Target, an acetolactate synthase 3 regulatory subunit domain protein from Maricaulaceae: MTDTIEIAFRPAEGSVLRLIGLVERRGFEVRGLDLPAMRPDADARLKLSVRSREPGRSLETLGAQIARTHGVIGVQTRPAQAIAEGAS

Starting binder, a 125-residue nanobody: QVQLVESGGGSVQAGGSLRLSCAASGKTLSRLAVGWFRQAPGKEREGVAALSELFDRTYYADSVKGRFTVSLDNAKNTVYLQMNSLKPEDTALYYCAAFRYFDEPFSPSGGDIYWGQGTQVTVSA

Co-folded model of the target and the binder:
Amino acid sequence: MTDTIEIAFRPAEGSVLRLIGLVERRGFEVRGLDLPAMRPDADARLKLSVRSREPGRSLETLGAQIARTHGVIGVQTRPAQAIAEGAS
Amino acid sequence: QVQLVESGGGSVQAGGSLRLSCAASGKTLSRLAVGWFRQAPGKEREGVAALSELFDRTYYADSVKGRFTVSLDNAKNTVYLQMNSLKPEDTALYYCAAFRYFDEPFSPSGGDIYWGQGTQVTVSA
């Protein structure tokens, strides 16, 4: 059972490693990763499946921190027990 | 910076319809999550509907599903809320918001939340 984080970002040197590192440093274990091939002059996407190592870690707080990271365009998080409002 | 200007509020009888508009300047809404919130007197502000074209996602509160539709017009940089089958309990001050973070359930957070001034919707029995 994992939470999902989708990140849209402008690629730059070290961006992917920096994003993964941020997630891990905030106490979330990365359980899966999907990074479609990045193209010159195009926005990139990174999808992470994560699990909190401790109860009570806030996915919302992590998402907000990622959103403030340089080069990040937007972030969408989905808790493992996603509510069905608008998601199907 | 983003400026958001709501319009389209007003008074209507139960069963009626209204369309709210939120025009943005500064940043394009297609690269943000955008949504509508409302606050009735004596209640906490609640999320009504939101969309993210960036992630191809749409959210509606249970209380408005099937009655309200959120949409984005990229050419006008304007987000709309079509409200049909209005009920007295929909009476509230409606706010447009734009943000870079969108989770499920709908809960914008983070430092870059941009709010409009609000537009009043009043639904009489």

The site centred on the target strand from Ile73 to Arg78, flanked by a helix bearing Glu60 and Gly63 and by strand residues Glu6 and Ala8. The binder's CDR3 formed backbone hydrogen bonds with target Val75 and Thr77, while CDR2 covered the surface around target Ala8. Numbering is sequential along each chain and follows no antibody scheme. All structures were modelled, and all effects on binding were predicted from them rather than measured.

## Round 1: Arg57 to Trp

Mutating Arg57 to Trp gave a better predicted interface than the starting design. In CDR2, the arginine had sat near target Arg78, whereas tryptophan only grazed target Gln76. Binder Asp103 also gained contact with target Pro79. Relief of repulsion between the two arginines probably mattered more than packing by the new ring. This variant became the parent.

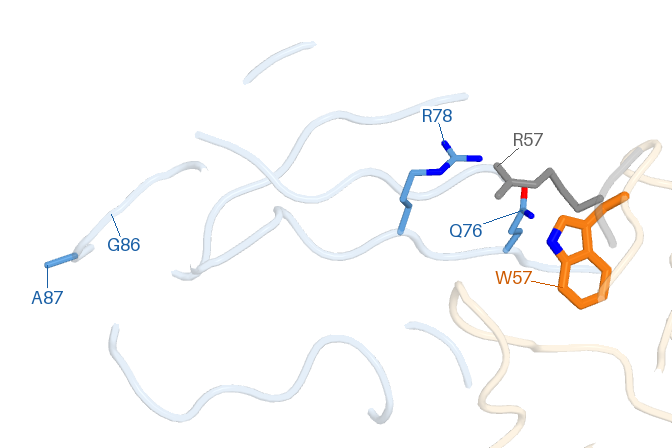
Arg57 to Trp, with the old side chain in gray, the new in orange, and target residues including Gln76 and Arg78 in blue. Dashes in these pictures mark polar contacts in a single prediction; the description keeps to bonds found in a majority of the models.

## Round 2: Tyr101 to Gln

Tyr101 to Gln was predicted to be a large setback. This CDR3 tyrosine had bridged the target's helix (Glu60, Gly63, Ala64) and strand (Val75, Thr77), hydrogen bonding to Thr77. The variant could not be placed reliably on the target, so its contacts were unknown, and the parent was kept.

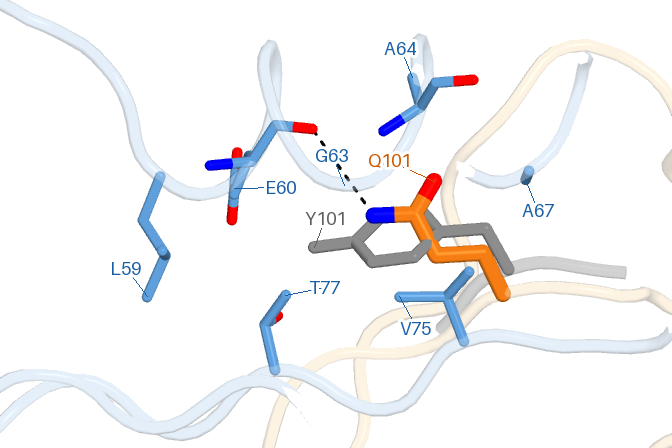
Tyr101 to Gln, with target Glu60, Gly63, Ala64, Val75 and Thr77.

## Round 3: Phe55 to His

Phe55 to His sharply decreased predicted affinity and was dropped. The CDR2 phenylalanine had lain against target Glu6, Gly74, Val75 and Gln76. No dependable binding geometry emerged for histidine, whose smaller, more polar ring may have covered this surface poorly.

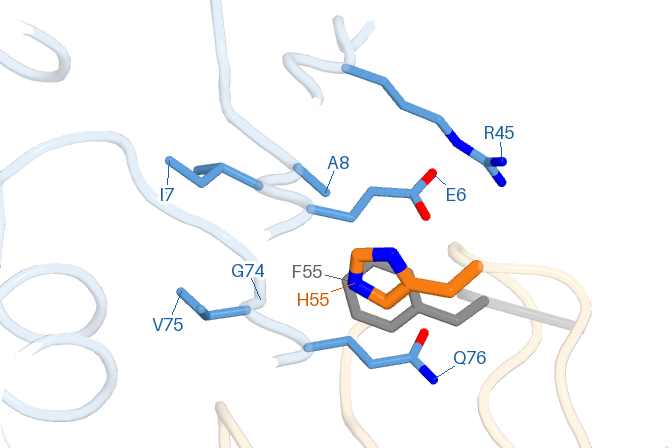
Phe55 to His, with target Glu6, Gly74, Val75 and Gln76.

## Round 4: Asp103 to Thr

The Asp103 to Thr variant far outperformed the parent in the predictions and replaced it. In CDR3, aspartate had hydrogen bonded to target Thr77 and rested against Thr77 and Pro79. Threonine gave up that packing but bonded to both the side chain and backbone of target Thr77, and binder Arg100 gained contact with target Ala67. A neutral hydroxyl plausibly suited this spot, particularly as the aspartate had been near target Glu60 in the starting model.

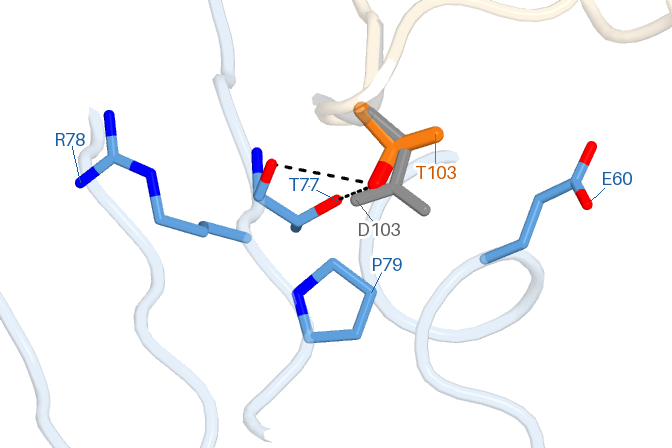
Asp103 to Thr, with target Glu60, Thr77, Arg78 and Pro79.

## Round 5: Tyr101 to Gln

Once Tyr101 to Gln was made in the new parent, the modelled interaction weakened. Glutamine hydrogen bonded to the backbone of target Glu60 and still touched the helix and Val75, but lost tyrosine's contacts with target Thr77. A salt bridge from binder Asp112 to target Arg68 also disappeared. Glutamine apparently bridged helix and strand less fully, and tyrosine was retained.

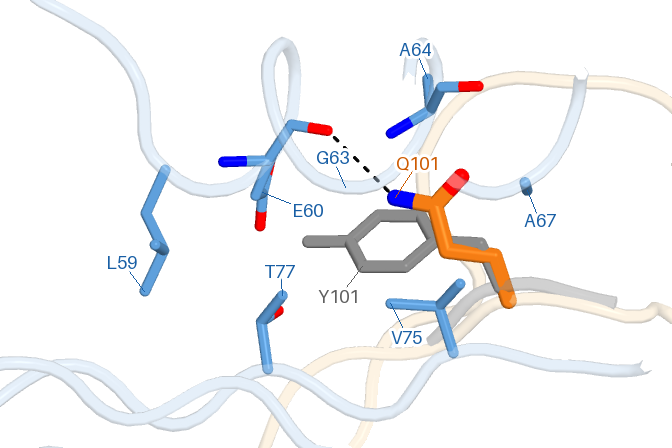
Tyr101 to Gln, with target Glu60, Ala64, Ala67, Val75 and Thr77.

## Round 6: Glu104 to Gln

The Glu104 to Gln variant was expected to bind much less readily than the parent and was set aside. Glutamine preserved this CDR3 position's hydrogen bonds to target Gln76 and Thr77, but not its salt bridge with Arg78. Binder Thr103 also lost its bond to the target backbone. Because the two side chains are similar in shape, the missing charge was the likely cause.

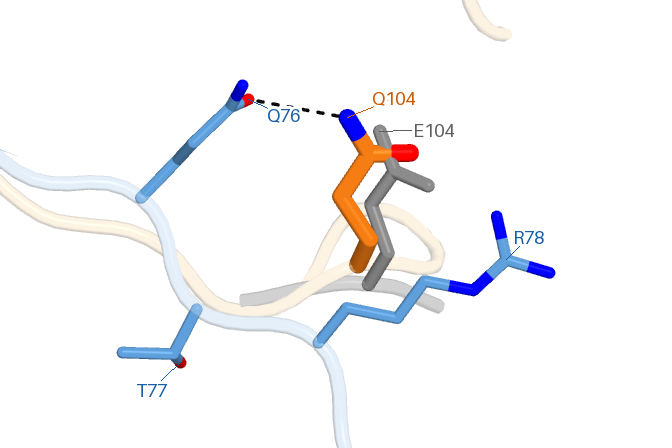
Glu104 to Gln, with target Gln76, Thr77 and Arg78.

## Round 7: Phe102 to Trp

Phe102 to Trp gave a far worse predicted interface and was not kept. Both CDR3 residues paired with the backbone of target Val75 and Thr77 and leaned on Gln76. Elsewhere, binder Arg100, Thr103 and Asp112 lost their respective contacts with target Ala67, the Thr77 backbone and Arg68. Despite a few new contacts, the larger ring seemed to unsettle the loop.

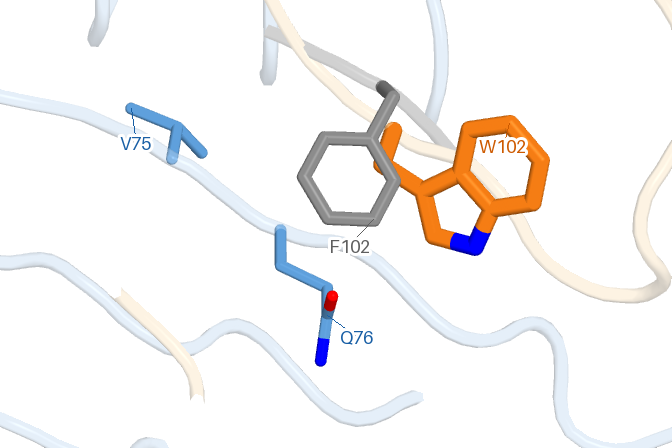
Phe102 to Trp, with target Val75 and Gln76.

## Round 8: Leu54 to Phe

Leu54 to Phe was computed to be a major step back, leaving the parent unchanged. In CDR2, leucine had touched target Ala8 and Ile73 and made a backbone hydrogen bond to Arg45. Phenylalanine lay against target Ala8 and Arg45 but lost both Ile73 and that bond. CDR3 contacts with target Ala67 and Arg68 also vanished, suggesting that the added bulk shifted the binder.

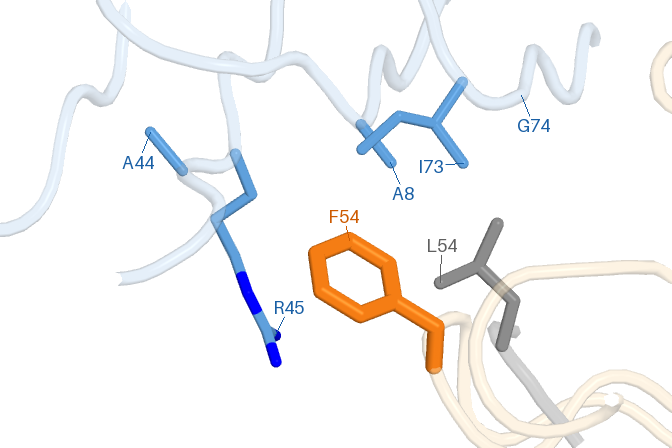
Leu54 to Phe, with target Ala8, Arg45 and Ile73.

## Round 9: Glu104 to Asp

Glu104 to Asp greatly lowered predicted affinity and was discarded. Aspartate, one carbon shorter, kept the charge but made no lasting contact, whereas glutamate had engaged target Gln76, Thr77 and Arg78. Together with round 6, this implied that both reach and charge mattered.

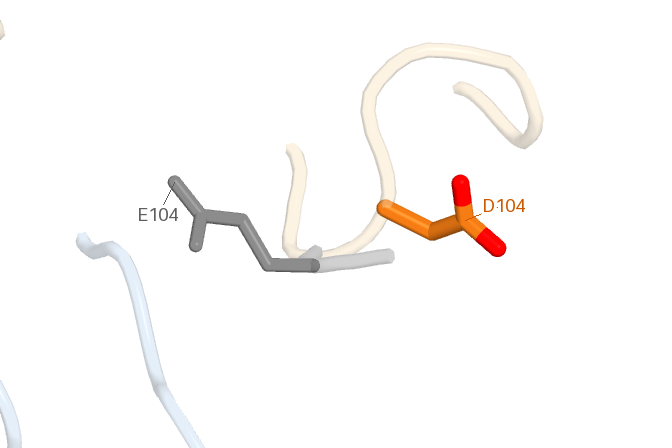
Glu104 to Asp, with the old binder laid onto the new pose and no target residue close enough to be drawn.

## Round 10: Tyr101 to Lys

The Tyr101 to Lys variant fell far short of the parent in the predictions and was rejected. Lysine lay along the target helix and bonded to the Glu60 backbone, but lost tyrosine's hold on target Val75 and Thr77. As with glutamine, a flexible chain seemed a poor substitute for a ring spanning helix and strand.

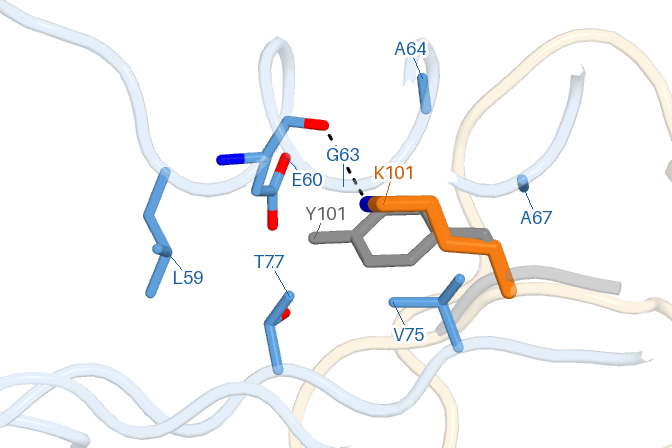
Tyr101 to Lys, with target Glu60, Gly63, Ala67, Val75 and Thr77.

## Round 11: Phe55 to Leu

With Phe55 to Leu, the modelled interaction was severely undermined, so phenylalanine stayed. No reliable complex emerged to show what became of the contacts with target Glu6 and Gly74 through Gln76. Alongside the histidine result, this suggested a need for a side chain both aromatic and hydrophobic.

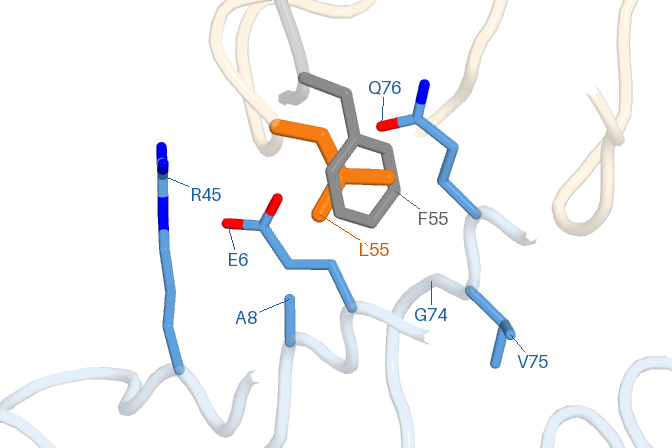
Phe55 to Leu, with target Glu6, Gly74, Val75 and Gln76.

## Round 12: Pro108 to Leu

The Pro108 to Leu variant was expected to bind more readily and became the parent. Neither residue at this CDR3 position touched the target consistently, although binder Pro105 gained contact with target Ala82. Removing proline's backbone constraint may have let the loop settle differently.

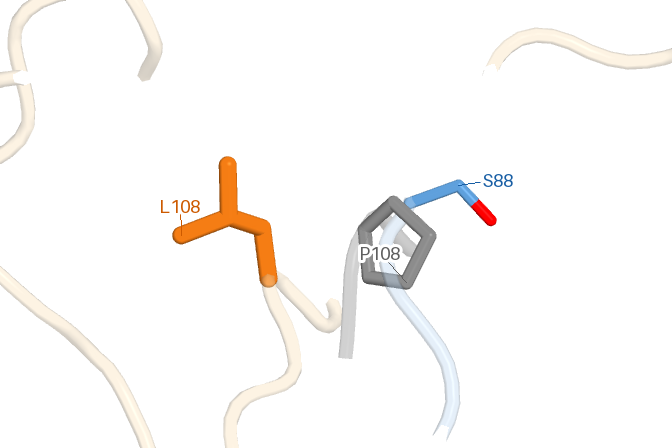
Pro108 to Leu, with the old binder laid onto the new pose and target Ser88 shown.

## Round 13: Phe102 to Thr

Phe102 to Thr produced a much poorer predicted interface and was dropped. Threonine kept the backbone pairing but exchanged packing against target Gln76 for a hydrogen bond. Binder Leu54 lost target Ile73, and binder Pro105 lost target Ala82. A polar contact apparently could not replace the ring's fit.

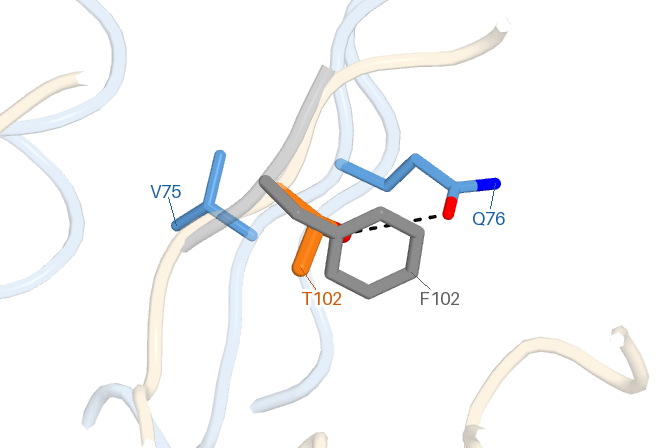
Phe102 to Thr, with target Val75 and Gln76.

## Round 14: Tyr101 to Gln

Tyr101 to Gln, now in the parent carrying Leu108, was a predicted setback and was not adopted. Glutamine again bonded to the backbone of target Glu60 and lost Thr77. New packing by binder Thr103 and Glu104 along the target strand did not appear to compensate.

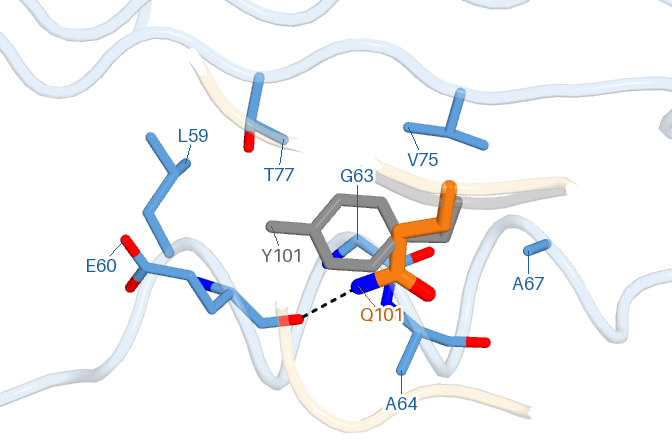
Tyr101 to Gln, with target Glu60, Gly63, Ala64, Val75 and Thr77.

## Round 15: Phe106 to Thr

Phe106 to Thr strongly reduced computed affinity, and the parent was kept. Neither side chain made a persistent target contact. However, binder Tyr101 and Thr103 each lost a contact with target Thr77, and binder Pro105 lost target Ala82. Phenylalanine may therefore have supported the shape of CDR3 from within.

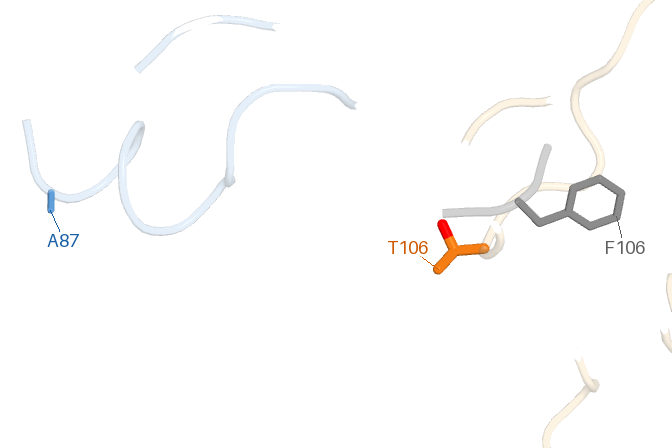
Phe106 to Thr, with target Ala87.

## Round 16: Phe102 to Tyr

The Phe102 to Tyr variant was predicted to underperform the parent by a wide margin and was not kept. Tyrosine preserved the backbone pairing and the packing against target Gln76, and both it and binder Trp57 gained hydrogen bonds to that residue. The contacts did not explain this result.

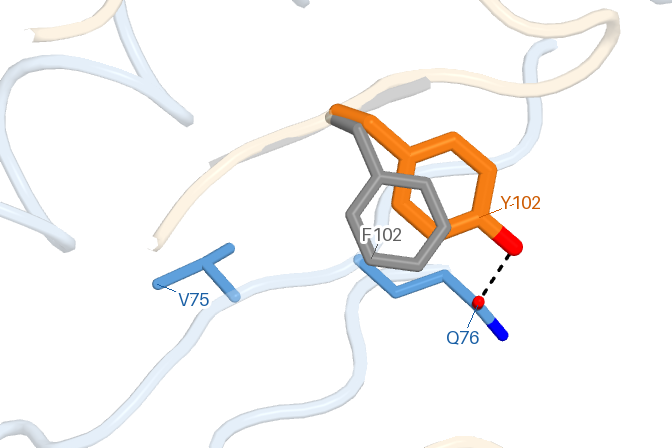
Phe102 to Tyr, with target Val75 and Gln76.

## Final design and target preferences

The best design combined Arg57 to Trp, Asp103 to Thr and Pro108 to Leu: QVQLVESGGGSVQAGGSLRLSCAASGKTLSRLAVGWFRQAPGKEREGVAALSELFDWTYYADSVKGRFTVSLDNAKNTVYLQMNSLKPEDTALYYCAAFRYFTEPFSLSGGDIYWGQGTQVTVSA

Its interface was modelled with confidence, and its predicted binding was far better than that of the starting design.

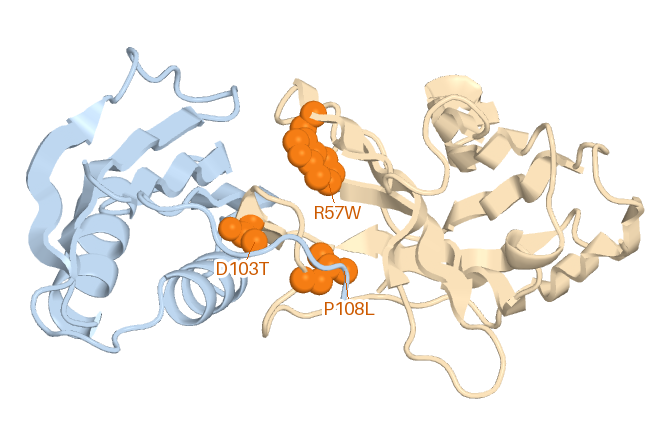
The final complex, with the target in pale blue, the binder in pale orange, and the mutated side chains Trp57, Thr103 and Leu108 as orange spheres.

The predictions favored a binder whose residues 100, 102 and 104 paired with the backbone of target Val75 and Thr77. Along this stretch, they preferred tyrosine at 101 to span helix and strand, phenylalanine at 102 against target Gln76, and a neutral, hydrogen-bonding threonine at 103. Glutamate was preferred at 104, although its salt bridge with target Arg78 was absent from the final model. In CDR2, they favored hydrophobic cover from Leu54 and Phe55, and uncharged tryptophan over arginine at 57. Salt bridges from binder Arg31 and Asp112 to target Asp43 and Arg68, respectively, were present but not tested directly.

The predictions argued against like charges facing across the interface, extra bulk at binder positions 54 and 102, and replacing the rings at 55, 101, 102 or 106, even where a new hydrogen bond formed. They also favored Phe106 and Leu108, which probably helped by shaping the loop that met the target.